Designing a minibinder for an Arabidopsis Gnk2-homologous domain

The target is the Gnk2-homologous domain of putative cysteine-rich repeat secretory protein 21 from Arabidopsis thaliana.

Target sequence: YQNNFFMYNAKDVSGDIELFNKNTRDLLHELKEKANIKSKKDFMYAAGEKGLGEKKLYAMVQCTKDLTPNNCNVCLNWIMAKLPKCCKGKQGGRVLSTSCNFRYELYPF

Starting minibinder: SREEKMELARKVVEEVAERNKDRIPEGMKKGLIELLVTPEEGYVYKGEYAKFFAEALREYRKLQ

Predicted starting complex, target first:
């Protein structure tokens, strides 16, 4: 879990940054829970979208298949805690670790 | 094709890793390969593998 790669879109979110950050956390949390329900082909992966008025937030979460559901939850919680440092107020971001990753954007990917 | 791009990106990542004597965990390597083939503009890269990725991206773009 300790080796991380961060990336973020340099474009800032306009408007209510705190609401955007909250909506981003909420969607990623929802997808984290969904990732542990899938079949083994799609196991440990979830993607989704959330409307933000005239814009949509798109996100995904993923764990490596060697993780248990509990360890996937732990890994994703750990990298999601990086959001304030990596990506606060940015239109997109991604955090990768050795065992899990997430991404969000304001465009479909 | 995407498969051709993925194969090329894999070779670039492996070559740069060998050149820099870097050990890249398999899960991280897969993610970095995926990033190379996905178009991205205006992104800032940070963290432990940011220098490695920047070098790999330069090499990959030369082959496009």
């Amino acid at each position: 879990y300790q080796n991380n790669f961060f990336m973020y879109n340099a474009k800032d979110v306009s408007g209510d940054i705190e609401l955007f950050n909250k909506n981003t956390r909420d969607l990623l949390h929802e997808l984290k829970e969904k990732a542990n329900i899938k079949s083994k082909k799609d196991f440990m992966y979830a993607a989704g979208e959330k409307g933000l008025g005239e814009k949509k937030l798109y996100a995904m979460v993923q764990c490596t298949k060697d993780l248990t559901p509990n360890n996937c939850n732990v890994c994703l919680n750990w990298i999601m805690a990086k959001l304030p440092k990596c990506c606060k107020g940015k239109q997109g971001g991604r955090v990768l670790s050795t065992s899990c990753n997430f991404r969000y954007e304001l465009y479909p990917f | 094709s995407r498969e051709e791009k993925m194969e090329l990106a894999r070779k670039v990542v492996e070559e740069v890793a060998e050149r820099n004597k870097d050990r890249i965990p398999e899960g991280m390597k897969k993610g970095l390969i995926e990033l190379l083939v996905t178009p991205e503009e205006g992104y800032v890269y940070k963290g432990e593998y940011a220098k490695f990725f920047a070098e790999a991206l330069r090499e990959y773009r030369k082959l496009q």

All structures and outcomes here are predictions, and none rests on a binding measurement.

Q: What does G27S/E48H, in the binder's second helix and a loop, do to the starting design?

A: It is expected to enhance affinity and becomes the incumbent, the best design so far. The start cannot be placed reliably on the target, but this variant can. Ser27 adds a hydroxyl that hydrogen-bonds to the backbone of target Thr98. His48 rests against target Asn3 and forms a backbone hydrogen bond with Asn4. Either edit could be responsible.

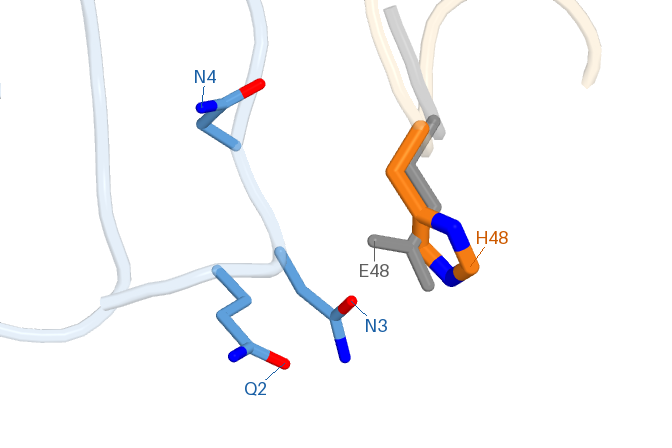
E48H near target Gln2, Asn3 and Asn4, with the old side chain gray, the new one orange and target residues blue. Throughout, dashed lines are the polar contacts of just the one model drawn; a bond that most other predictions lack is treated as absent in the text.

Q: How does Y45K/K46I/F53M, in the binder's strand and third helix, compare?

A: It is expected to reduce affinity greatly, and its placement is uncertain. In the incumbent, Tyr45 lies against target Phe5 and Met7, and Phe53 also meets Phe5. Lys46 pairs with the backbone of target Phe6 and touches Phe6 and Tyr8. Removing both aromatic rings plausibly uncovers a hydrophobic patch.

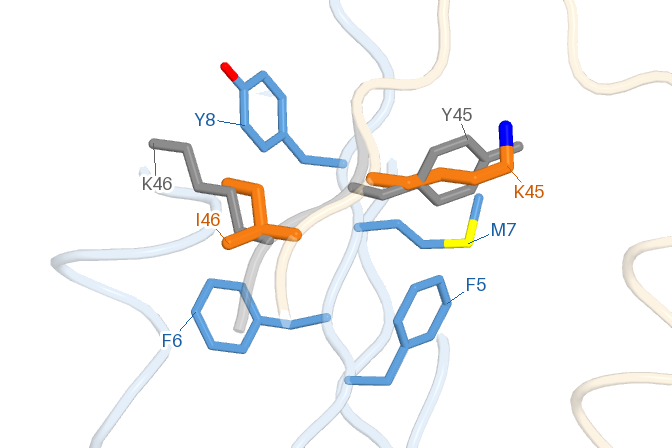
K46I and Y45K beside target Phe5, Phe6, Met7 and Tyr8.

Q: What about E34V/L35Y/Y49F, in the second helix and a loop?

A: A large reduction in affinity is expected, with no dependable binding mode. The incumbent's Glu34 grazes target Arg94, Leu35 contacts Phe5 and Met7, and Tyr49 lies along target Asn3, Asn4 and Phe5. A tyrosine may crowd the leucine's space, but the three edits cannot be separated.

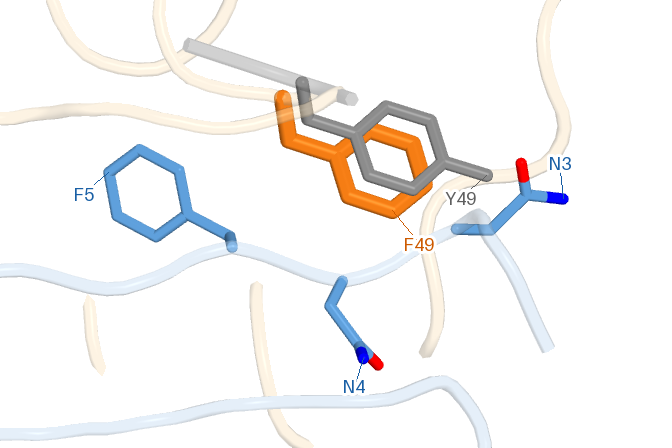
Y49F beside target Asn3, Asn4 and Phe5.

Q: How does the design respond to E40V/F53I, in a loop and the third helix?

A: Affinity is expected to fall sharply, and the complex is unresolved. Valine cannot reproduce binder Glu40's salt bridge to target Arg103 or its hydrogen bond to Tyr107. Isoleucine may also cover target Phe5 less well than binder Phe53 does.

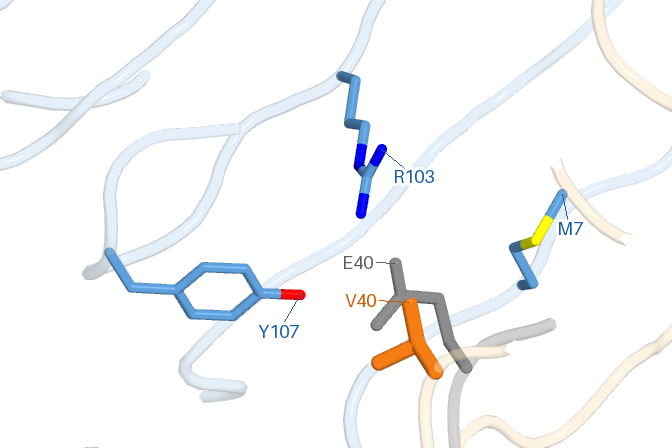
E40V near target Met7, Arg103 and Tyr107.

Q: What happens with G42L/Y43R/Y45Q, in and just before the strand?

A: This variant is expected to reduce affinity and has no reliable placement. The incumbent's Gly42 pairs with the backbone of target Ala10, while Tyr43 lies over target Met7, Tyr8 and Asn9 and hydrogen-bonds to Glu105. Replacing both tyrosines with flexible polar side chains probably weakens the strand's packing.

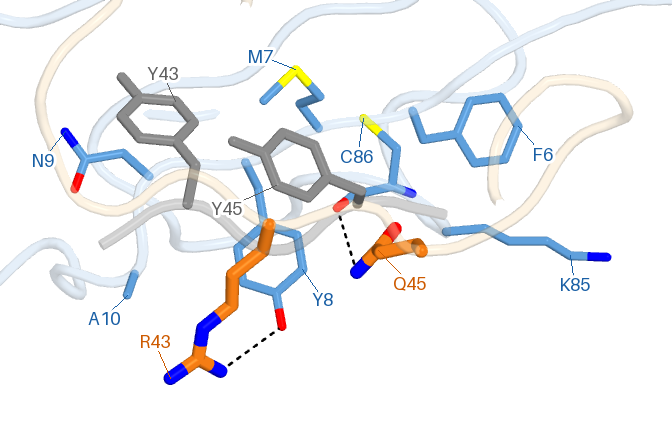
Y43R and Y45Q with target Phe6 through Ala10.

Q: And S27A/E34D/Y45F, in the second helix and the strand?

A: Reduced affinity is expected, again with an uncertain complex. Binder Ala27 lacks the hydroxyl that bonds to target Thr98, Asp34 has less reach toward target Arg94, and Phe45 keeps its ring but loses a hydroxyl. Any of these could contribute.

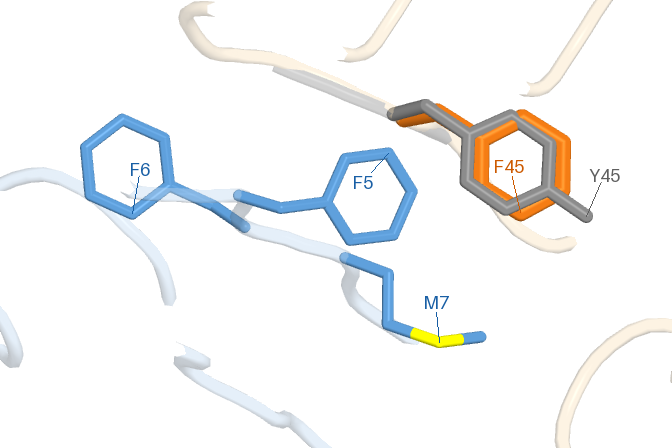
Y45F beside target Phe5, Phe6 and Met7.

Q: What comes of M28Y/L32F/K46E, also in the second helix and the strand?

A: It is expected to enhance affinity, and all three edits carry forward. Binder Met28 touched target Asn4, Leu96 and Ser97. Tyr28 spans Phe5, Leu96, Ser97 and Thr98 and hydrogen-bonds to the Asn3 backbone. Binder Phe32 keeps leucine's contact with target Phe5 and adds Leu96, while Glu46 retains the pairing with target Phe6 but loses Tyr8.

Elsewhere, binder Ser27 gains a hydrogen bond to the target Ser97 backbone. Target Arg94 gains a salt bridge from binder Glu34 and a hydrogen bond from the Gly31 backbone. Binder Glu40 loses its interactions with target Met7, Arg103 and Tyr107. The broader aromatic coverage may explain the gain, though no edit is isolated.

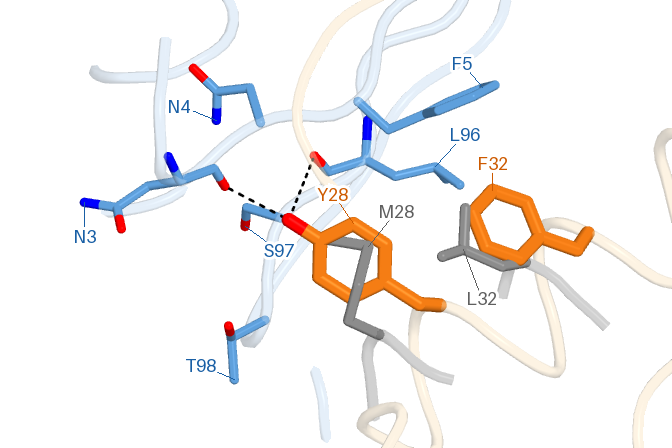
M28Y and L32F with target Asn3, Phe5, Leu96, Ser97 and Thr98.

Q: What does G31R do on its own in the second helix?

A: It is expected to reduce affinity greatly. Where the binder's glycine offered target Arg94 a backbone hydrogen bond, arginine presses against Arg94 and Leu96, bringing positive charges together. The binder loses the Glu34 salt bridge, Phe32's contact with Leu96 and Ser27's bond to Ser97. Glu40 regains target Arg103 and Tyr107, but repulsion and crowding appear to dominate.

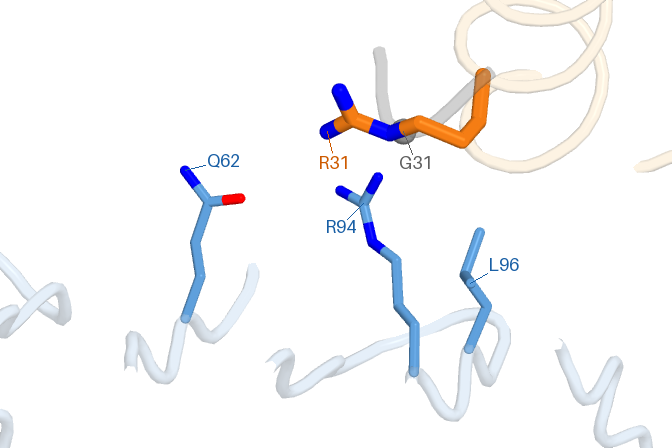
G31R near target Gln62, Arg94 and Leu96.

Q: How about the neighboring edit, F32A?

A: A steep drop in affinity is expected, and the binder can no longer be placed with confidence. Alanine cannot fill the space that binder Phe32 occupies against target Phe5 and Leu96. This lone edit suggests that hydrophobic bulk matters here.

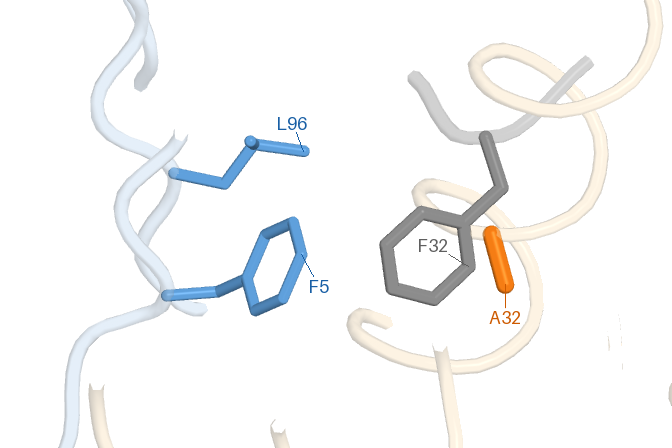
F32A beside target Phe5 and Leu96.

Q: Where does Y28N/E40S, in the second helix and the following loop, leave the design?

A: It is expected to reduce affinity substantially, with no clear binding mode. Binder Glu40 only brushes target Asn9 and Tyr107 in this incumbent. The likelier cause is the loss of Tyr28, whose reach across target Phe5 and Leu96 through Thr98 a small amide cannot match.

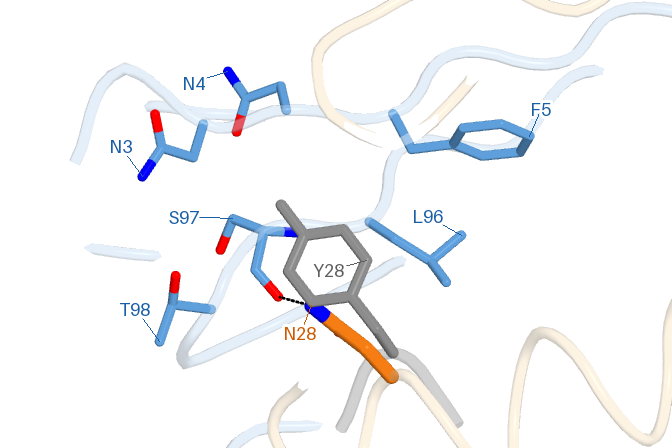
Y28N with target Asn3, Phe5, Leu96, Ser97 and Thr98.

Q: What is the effect of G31N/F32A in the second helix?

A: Affinity is again expected to fall greatly, with the placement in doubt. Binder Asn31 adds bulk near target Arg94, and Ala32 removes the ring against Phe5 and Leu96. Since F32A alone has a similar outcome, this says little about asparagine except that it offers no rescue.

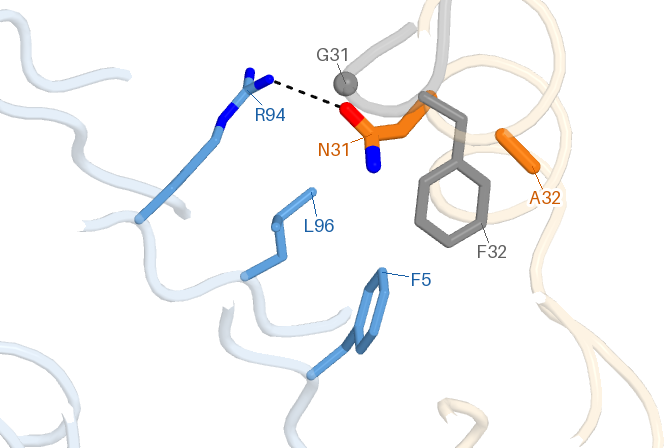
G31N and F32A near target Phe5, Arg94 and Leu96.

Q: How does S27R/F53W, in the second and third helices, fare?

A: A large reduction in affinity is expected, and no convincing complex emerges. Binder Ser27 sits close enough to hydrogen-bond to the backbone of target Ser97 and Thr98, so arginine may be too long. Tryptophan could likewise overfill binder Phe53's place beside target Phe5.

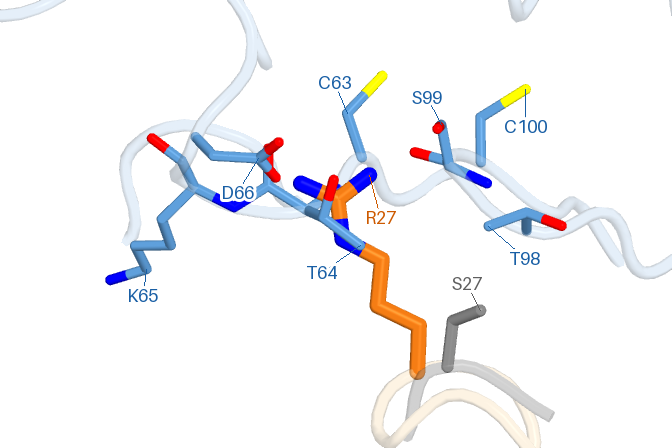
S27R near target Thr64, Thr98 and Ser99, with the variant laid onto the earlier design's pose.

Q: What does the strand edit Y45K do by itself?

A: It is expected to reduce affinity greatly. Binder Lys45 still touches target Phe5 and Met7, as tyrosine did, so the contacts alone do not explain the result. A charged, flexible chain probably complements this nonpolar surface less well than a flat ring.

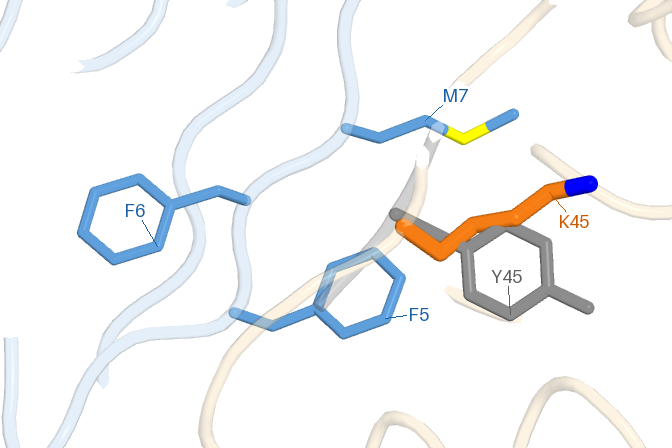
Y45K beside target Phe5, Phe6 and Met7.

Q: What follows from Y28D/H48I, in the second helix and the loop after the strand?

A: The pair is expected to reduce affinity sharply and leaves the binding mode uncertain. Binder Asp28 puts a short, charged group where a ring covered target Phe5 and Leu96. Ile48 replaces a polar ring beside target Asn3 and Asn4 with a branched hydrocarbon. Both look like plausible mismatches.

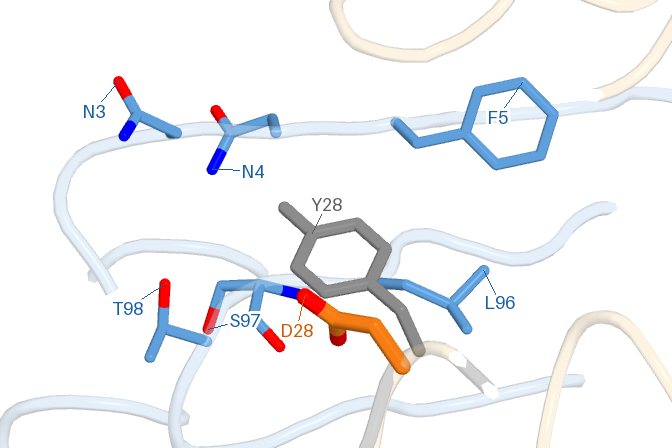
Y28D with target Asn3, Phe5, Leu96, Ser97 and Thr98.

Q: How does L35I, in the second helix, compare with the incumbent?

A: It is expected to enhance affinity and becomes the new incumbent. Isoleucine keeps leucine's contacts with target Met7 and Arg94 but gives up Phe5. Hydrogen bonds from binder Gly31 to target Arg94 and from binder Thr38 to target Arg103 also disappear. These losses do not explain the gain; branching nearer the backbone may simply fit better.

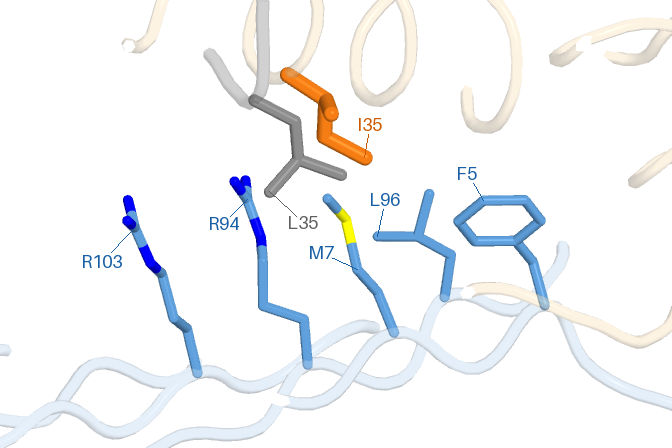
L35I among target Phe5, Met7, Arg94, Leu96 and Arg103.

Q: What about R2E/Y28L/H48D, in the first two helices and a loop?

A: Reduced affinity is expected. Binder position 2 makes no lasting target contact either way, and Asp48 keeps histidine's contacts while adding a hydrogen bond to the target Asn4 backbone. Leu28 retains target Leu96 and Ser97, but loses Phe5, Thr98 and tyrosine's hydrogen bond to the Leu96 backbone. Binder Ser27, Phe32 and Ile35 also shed contacts, suggesting that the tyrosine helps seat the helix.

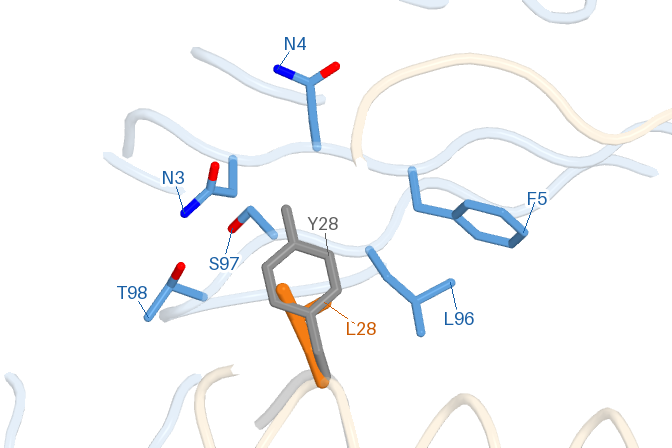
Y28L with target Phe5, Leu96, Ser97 and Thr98.

Q: What does E40K/R61K, in a loop and the third helix, bring?

A: It is expected to enhance affinity, and both edits join the incumbent. Binder Glu40 made only glancing contact with target Arg103, whereas Lys40 rests against Met7, presumably through its hydrocarbon stem. Binder position 61 stays clear of the target before and after, making Lys40 the likelier, though unproven, contributor.

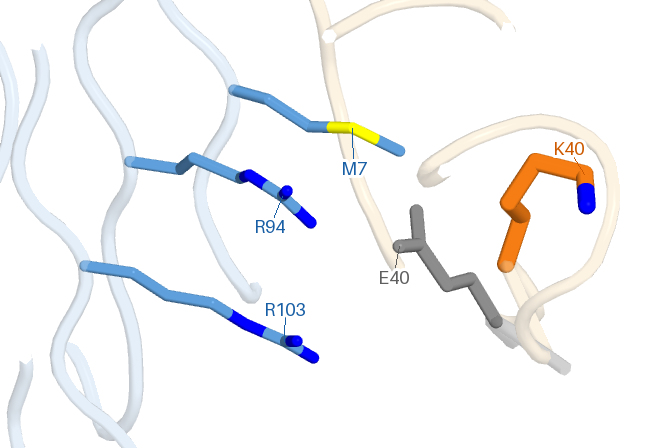
E40K near target Met7, Arg94 and Arg103.

Q: How does R2E/Y28L/H48D behave on this incumbent?

A: Here it is expected to reduce affinity greatly. Binder Glu2 and Asp48 behave as before. Leu28 again loses target Phe5 and Thr98, along with hydrogen bonds to the Asn3 and Leu96 backbones, and the same neighboring contacts go. Binder Ile35 picks up target Leu96 and Tyr49 picks up Asn3, but Lys40 now approaches the positively charged target Arg103, which may deepen the loss.

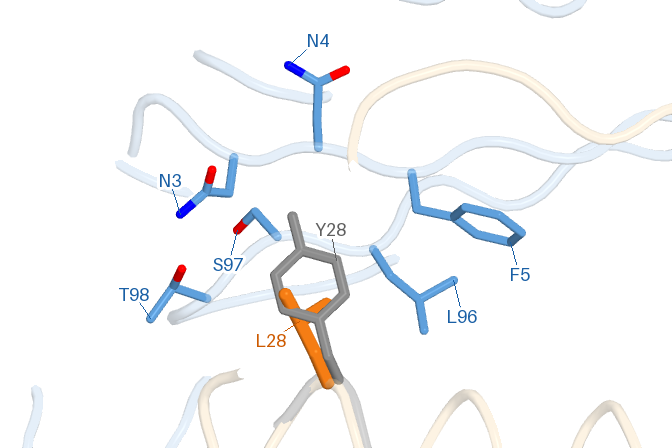
Y28L beside target Asn3, Phe5, Leu96, Ser97 and Thr98.

The best design overall carries G27S/M28Y/L32F/E34-preserving L35I/E40K/K46E/E48H/R61K. It is expected to enhance affinity greatly over the start, and its interface is predicted with confidence.

Final sequence: SREEKMELARKVVEEVAERNKDRIPESYKKGFIEILVTPKEGYVYEGHYAKFFAEALREYKKLQ

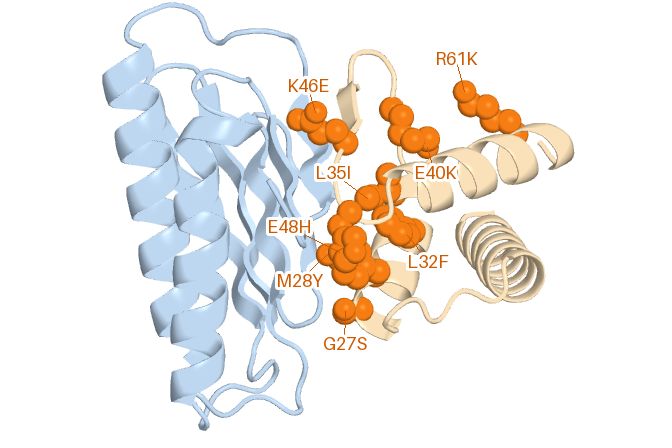
The whole final complex, with the target pale blue, the binder pale orange and side chains that differ from the start as orange spheres.

The predictions favor a binder that pairs with the target's strand and covers the hydrophobic surface beside it. Binder Gly42, Val44, Glu46 and His48 make backbone hydrogen bonds to target Ala10, Tyr8, Phe6 and Asn4, respectively. Binder Tyr28, Phe32, Tyr45 and Phe53 surround target Phe5, with Tyr28 and Phe32 also covering Leu96. Binder Tyr43 lies over target Met7 and hydrogen-bonds to Glu105 and Tyr107.

Around this aromatic core, the models favor a small hydrogen-bond donor at binder position 27 for the backbone of target Ser97 and Thr98, glycine at 31, and glutamate at 34 to pair with target Arg94. Isoleucine at 35 and lysine at 40 complete the packing around target Met7.

The clearest things to avoid, each predicted from a single edit, are arginine at binder position 31, alanine at 32 and lysine at 45. Replacing binder Ser27, Tyr28, Tyr43 or Phe53 also looks unfavorable, though that evidence comes only from combined edits.